The target is a stress-response A/B barrel domain-containing protein from Clostridia.

Target sequence: MVRHIIFWTFSDKVNDSNRKEVLKMMSDSVKNLVGKIPGLIKAEIGENFADSDCDFVFYAEFERMENIPAFQVHPLHIAHKERSAPYVKTRFVADYVSE

Starting nanobody, numbered sequentially along the chain: QVQLVESGGSLVQPGGSLRLSCAASGRGRSPFVIGWFRQAPGKEREFVAAINLLSGSTNYADSAKGRFTLSRDNTKNTVYLQMNSLKPDDTAVYYCAANLENDDSPDPSKYDYWGQGTQVTVSS

Predicted complex (target, then binder):
């Protein structure tokens, strides 16, 4: 099983008044991909509560490593990225294999 | 951290075309924007174009509009600059640069990492 994790920071379009709404939109958007993108087993958004350079996390599980490049170009994932793009500033990616 | 390698620079005749490539690799935060800049001898670096790697949106300098086109291959971490209708004034070293933030600014100070450059020469 392959894990794909992205640590995100919010753009300045996210503030105290819309943060929950933005997180809900992103969470619903990524959960909707499961069962529609081949090899994608799990997808979730989590808000970071640690004191660190990260506002939220995208966590995904794939069957195989080859599923990640296919996911990157999949139209549903591209639509998710376009929908989320105004609200994000920086990202850091980690991929690893675990059983 | 982020490493950028340009390729495709060449000698061409006026009116010709070239495609430049920028391959991104390395560790750390992922680039958000890839920009192209150019520098002619004795001049400062000049913004050419930028592409947002998340949204796909593009920003072109006036000198590039209508002649140059950015594109990307999401599977290869590669950005392309297609340059058509080349003029002698386009002669320069072309650099790709990465901004780690979601900002397609034409300001070179916003870009955290730079490639070594590829020479484009437009001459008869």
């Amino acid at each position: 099983m392959v894990r794909h994790i992205i640590f995100w920071t919010f753009s300045d379009k996210v503030n105290d008044s819309n943060r929950k709404e933005v997180l809900k939109m992103m969470s619903d958007s990524v959960k909707n991909l499961v069962g529609k993108i081949p090899g994608l087993i799990k997808a979730e958004i989590g808000e970071n509560f640690a004191d660190s350079d990260c506002d939220f996390v995208f966590y995904a599980e794939f069957e195989r490593m080859e599923n990640i490049p296919a996911f990157q170009v999949h139209p549903l994932h591209i639509a998710h990225k376009e929908r989320s793009a105004p609200y994000v500033k920086t990202r850091f990616v980690a991929d690893y294999v675990s059983e | 951290q982020v490493q950028l390698v340009e390729s495709g620079g060449s000698l061409v005749q006026p009116g010709g075309s070239l495609r430049l490539s920028c391959a991104a690799s390395g560790r750390g935060r992922s680039p958000f924007v890839i920009g192209w800049f150019r520098q002619a001898p004795g001049k400062e670096r000049e913004f050419v174009a930028a592409i947002n790697l998340l949204s796909g949106s593009t920003n072109y300098a006036d000198s590039a509009k209508g002649r140059f086109t950015l594109s990307r291959d999401n599977t290869k971490n590669t950005v392309y600059l297609q340059m058509n209708s080349l003029k002698p004034d386009d002669t320069a070293v072309y650099y790709c640069a990465a901004n780690l933030e979601n900002d397609d600014s034409p300001d070179p100070s916003k870009y955290d990492y730079w490639g070594q450059g590829t020479q484009v020469t437009v001459s008869s």

All the structures and binding effects described here come from computer prediction, not laboratory measurement.

Does N102F disrupt the binder's association with the target?

Prediction: Yes, severely. N102, in the binder's CDR3, hydrogen-bonds to the backbone of target A85 and V88, and packs against target K89 while pairing with its backbone. The mutant cannot be placed reliably, perhaps because phenylalanine is bulky and lacks asparagine's hydrogen-bonding amide. The starting design stays.

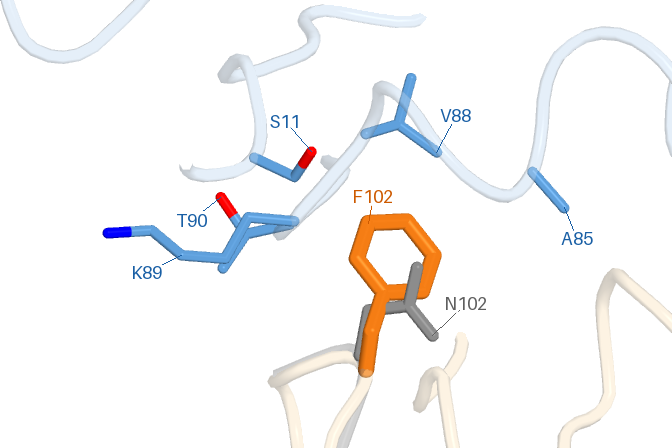
N102F laid onto the earlier pose, with the old side chain gray, the new one orange, and target residues including A85, V88 and K89 blue. Throughout, dashed lines are the polar contacts of just the one model drawn; a bond that most other predictions lack is treated as absent in the text.

Does E101R weaken binding?

Prediction: Yes, it does. The binder's E101, also in CDR3, rests against target K89, whereas the arginine mutant has no dependable pose. Putting a positive charge beside a lysine is a plausible cause, and glutamate is kept.

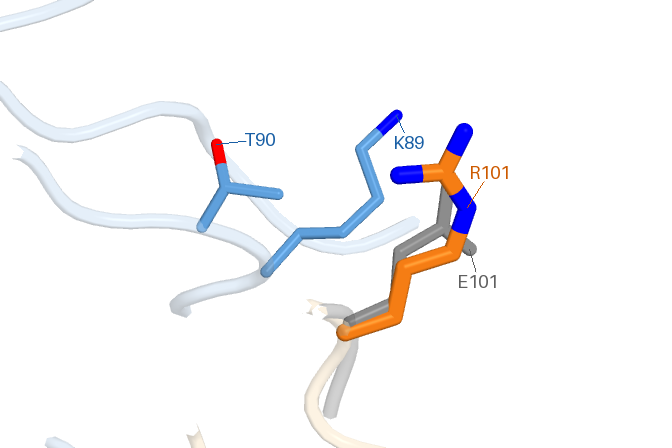
E101R beside target K89 and T90.

Is binding gained or reduced with L54Y?

Prediction: Gained. In CDR2, L54 packs against K81 and A85 on a target helix. Tyrosine keeps these contacts, reaches target W8 and V88, and hydrogen-bonds to target S84. Its larger ring and hydroxyl seem to suit a patch that is both greasy and polar. This mutant becomes the best design so far.

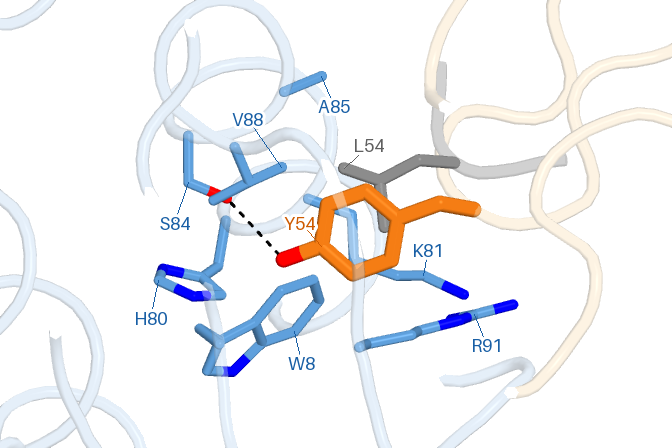
L54Y with target W8, K81, S84, A85 and V88.

What's the effect of P31I+F32M on binding?

Prediction: Positive. In CDR1, P31 makes a backbone hydrogen bond to target R91, which isoleucine only grazes. F32 lies against target W8 and V88 through R91, of which methionine retains just W8 and R91. The shrinking contacts do not explain the gain, and neither substitution can be credited alone. Both are carried forward.

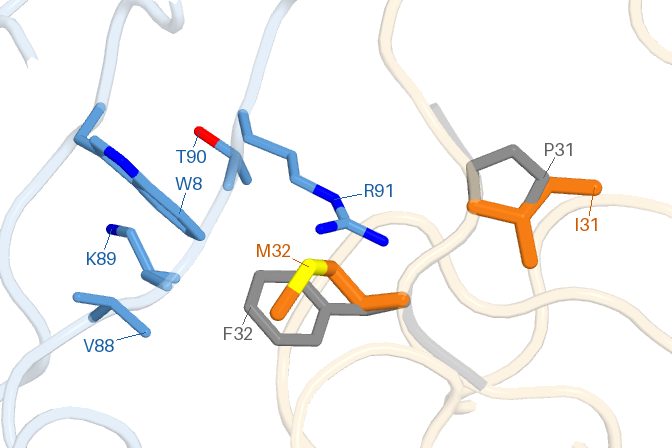
P31I+F32M with target W8, V88, K89, T90 and R91.

Is the R29S+M32L mutant a poorer binder than the best design so far?

Prediction: Yes, a poorer binder. R29, in CDR1, forms a salt bridge with target D53 and packs on target R91 and F92. Serine instead touches target V93 and makes a backbone hydrogen bond to R91. Leucine at 32 trades target W8 for T90, and the binder's S30 lets go of R91. Losing the charge pair or the tryptophan contact could be responsible, and the pair is dropped.

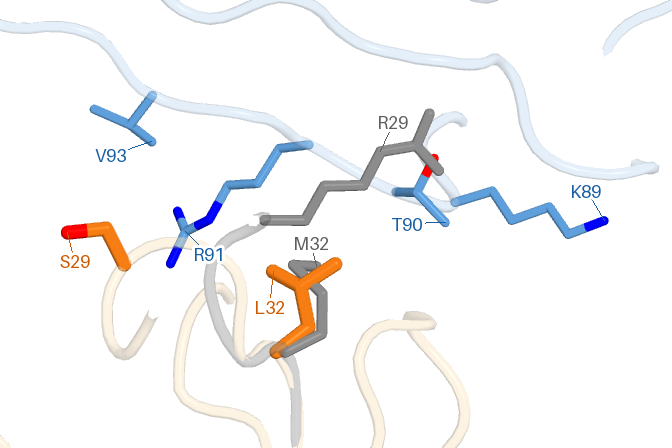
R29S+M32L near target T90, R91 and V93, with the old binder laid onto the new pose.

Does Y54I+E101Y disrupt association with the target?

Prediction: Yes, association is disrupted. Isoleucine at 54 gives up target W8, V88 and the hydrogen bond to S84, the very contacts that tyrosine brought. Tyrosine at 101 adds packing on target T90, while the binder's R29 loses its salt bridge. The smaller side chain at 54 probably contributes, and neither substitution is kept.

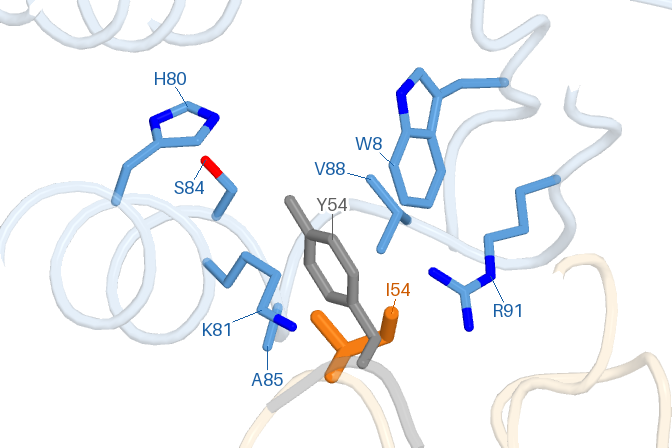
Y54I with target W8, K81, S84, A85 and V88.

Does R29G+N102D weaken binding?

Prediction: Yes, it does. Glycine at 29 offers a backbone hydrogen bond to target R91 but has no side chain to pair with target D53. Aspartate at 102 still holds target K89, yet loses the bonds to the A85 and V88 backbone, presumably because it cannot donate hydrogen bonds as asparagine does. Either loss may matter, and both substitutions are set aside.

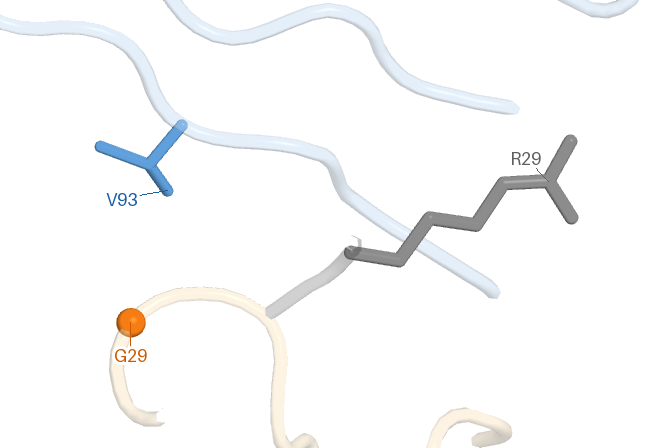
R29G near target V93, with the old binder laid onto the new pose.

Is binding gained or reduced with R29I+S30L?

Prediction: Reduced. Isoleucine at 29 packs on target V93 and bonds to R91 through its backbone, but the salt bridge is gone. Leucine at 30 exchanges serine's backbone pairing with target R91 for packing on F92. Greasy contacts apparently do not repay the polar ones, so the best design so far stands.

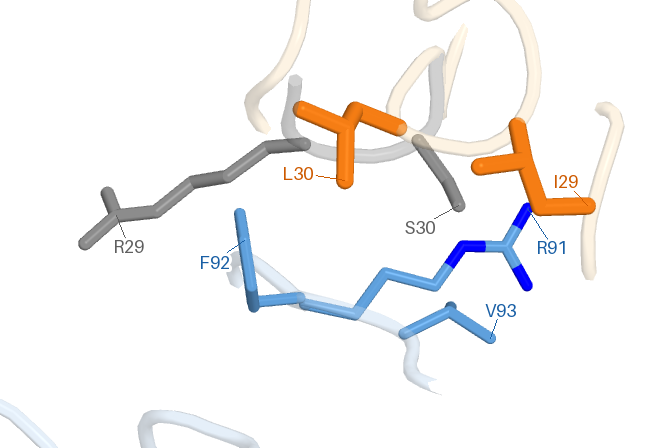
R29I+S30L near target R91, F92 and V93, with the old binder laid onto the new pose.

What does E101L do to binding?

Prediction: Negative. Leucine packs on target K89 just as glutamate does, but without the complementary charge, which may be what this position needs. Farther away, the binder's R29 switches its salt bridge from target D53 to D95, and its S30 loses the backbone pairing with target R91. E101 stays.

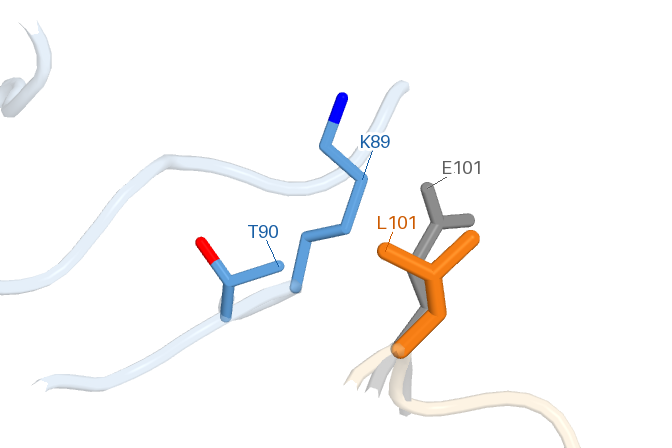
E101L beside target K89 and T90.

Is the S30E+I31F mutant a poorer binder than the best design so far?

Prediction: No, it is a better binder. Glutamate at 30 leaves target R91 to pack on F92, while phenylalanine at 31 makes a backbone hydrogen bond to R91 that isoleucine lacked. The binder's R29 now bonds to R91, packs on V93 and pairs with target D95 instead of D53. The loop may simply sit better, though the same R29 shift accompanies E101L and so cannot be sufficient. Both substitutions are carried forward.

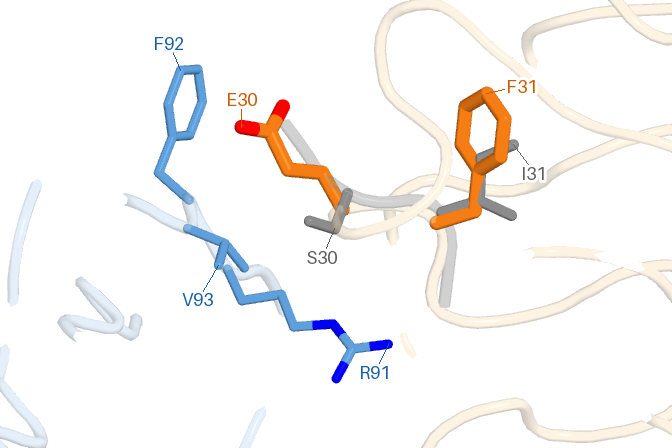
S30E+I31F with target R91, F92 and V93.

Does L100F disrupt association with the target?

Prediction: No, association is essentially unaffected. At this CDR3 position, leucine and phenylalanine alike only brush target K89 and T90, so the ring seems to find nothing more to hold. Leucine is retained.

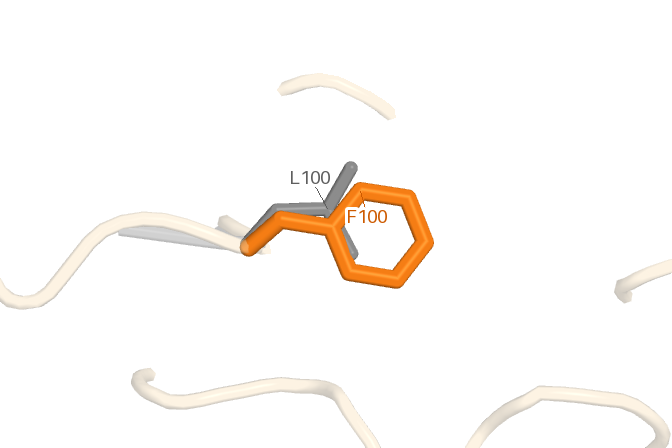
L100F, with no target residue close enough to be drawn.

Does E30M weaken binding?

Prediction: Yes, it does. Methionine packs on target R91 and V93 rather than F92, and the binder's R29 loses its salt bridge to target D95. The binder's framework R72 is no longer close to the like-charged target K81, but that relief appears insufficient. Glutamate, which may help position its neighbor R29, is kept.

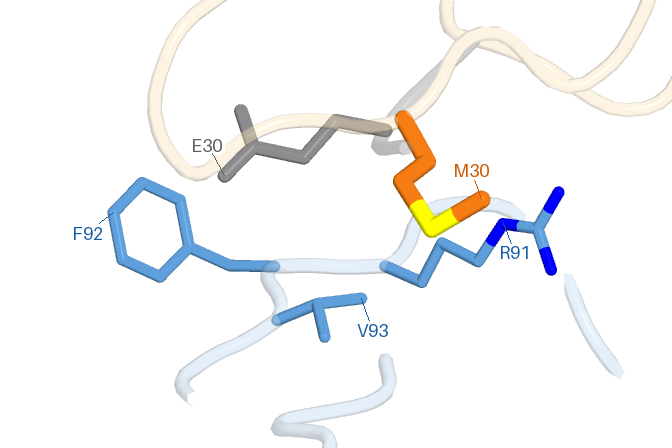
E30M with target R91, F92 and V93.

Is binding gained or reduced with R27A+L53F?

Prediction: Greatly reduced. The binder's R27 (CDR1) and L53 (CDR2) only skim target F92 and R91, respectively, and neither replacement makes lasting contact. Its R29 also loses target V93 and D95. Such marginal contacts hardly explain so large a drop, so one or both residues may support the loops' shape. Both originals remain.

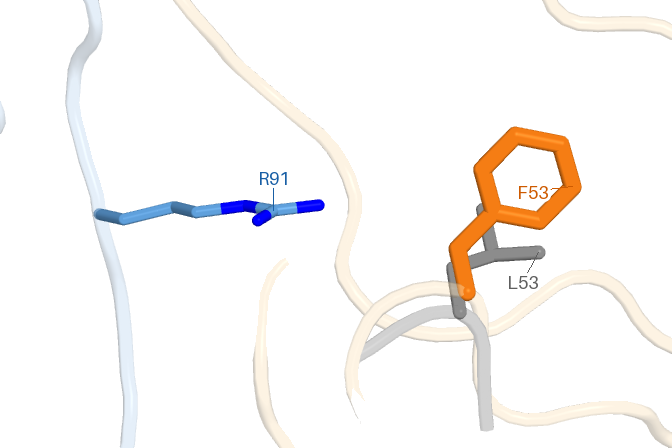
L53F near target R91.

What's the effect of M32E+S55K on binding?

Prediction: Strongly negative. Glutamate at 32 gains a salt bridge with target R91 but leaves W8, while lysine at 55, in CDR2, is as peripheral as serine was. The binder's R29 loses its hold on target R91, V93 and D95. A charge may be unwelcome beside the tryptophan, although the substitutions' effects cannot be separated. Neither is kept.

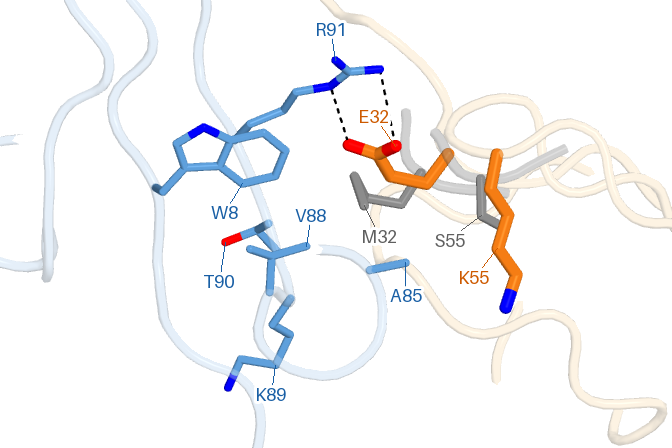
M32E+S55K with target W8, A85 and R91.

Is the E30L mutant a poorer binder than the best design so far?

Prediction: Yes, a far poorer binder. Leucine preserves the packing on target F92, yet the binder's R29 loses target V93 and D95. As with methionine, a hydrophobic replacement costs the neighboring salt bridge, suggesting that glutamate does more than pack. E30 stays.

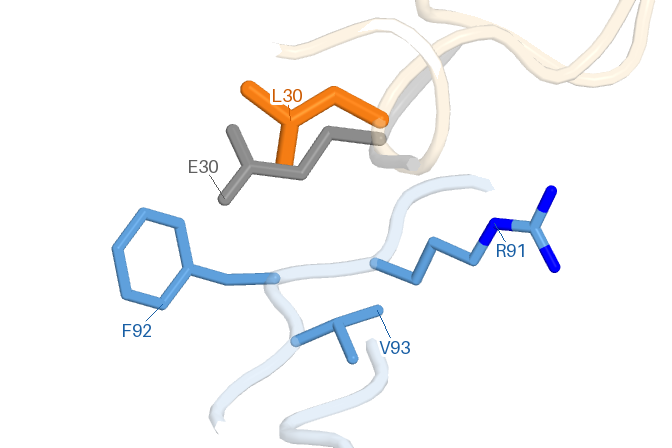
E30L with target R91, F92 and V93.

Does Y54N+N102D disrupt association with the target?

Prediction: Yes, severely. No trustworthy pose emerges. Asparagine at 54 is probably too small to cover the patch around target W8, and aspartate at 102 lacks the donor for the target's A85 and V88 backbone. Neither is adopted.

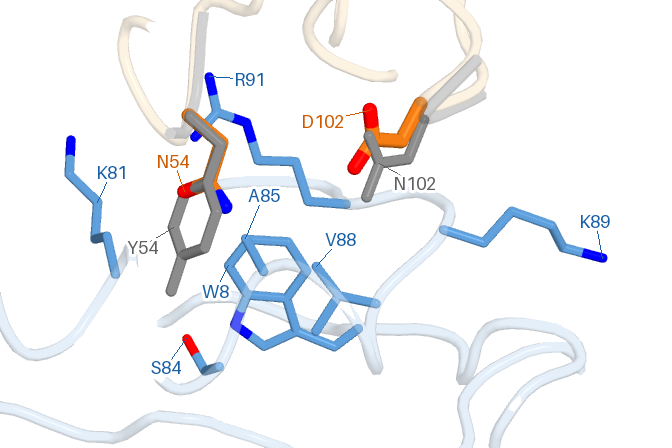
Y54N+N102D with target W8, S84, A85, V88 and K89.

The best design overall differs from the start by S30E+P31F+F32M+L54Y. It has a confidently modelled interface and is predicted to bind far better.

Final sequence: QVQLVESGGSLVQPGGSLRLSCAASGRGREFMVIGWFRQAPGKEREFVAAINLYSGSTNYADSAKGRFTLSRDNTKNTVYLQMNSLKPDDTAVYYCAANLENDDSPDPSKYDYWGQGTQVTVSS

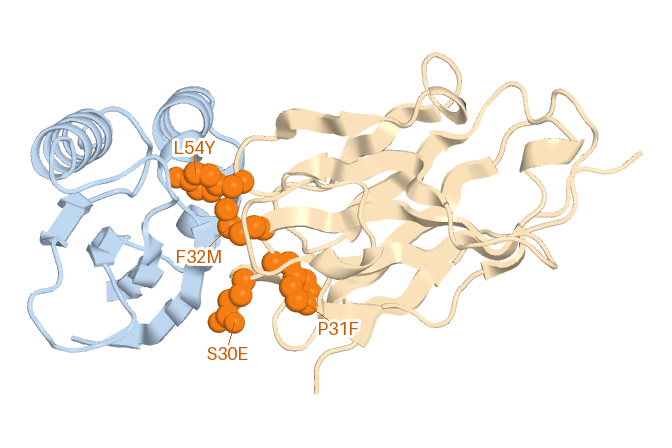
The final complex, with the target pale blue, the binder pale orange and the side chains that differ from the start as orange spheres.

For this target, the predictions favor a binder that holds the stretch from K89 to D95 and covers the patch between W8 and the helix bearing S84. In CDR2, they favor tyrosine at 54, which both packs and hydrogen-bonds. In CDR3, they favor asparagine at 102 to bond with the target's backbone and glutamate at 101 beside target K89. In CDR1, the preferred combination is arginine at 29 for a salt bridge, glutamate at 30, phenylalanine at 31 and methionine at 32 against target W8.

The predictions disfavor phenylalanine at 102, arginine or leucine at 101, and methionine or leucine in place of E30. On the less direct evidence of paired substitutions, they also argue against removing R29, shrinking Y54, putting an acid at 32 or 102, or assuming that R27 and L53 are free to change because they make so little contact.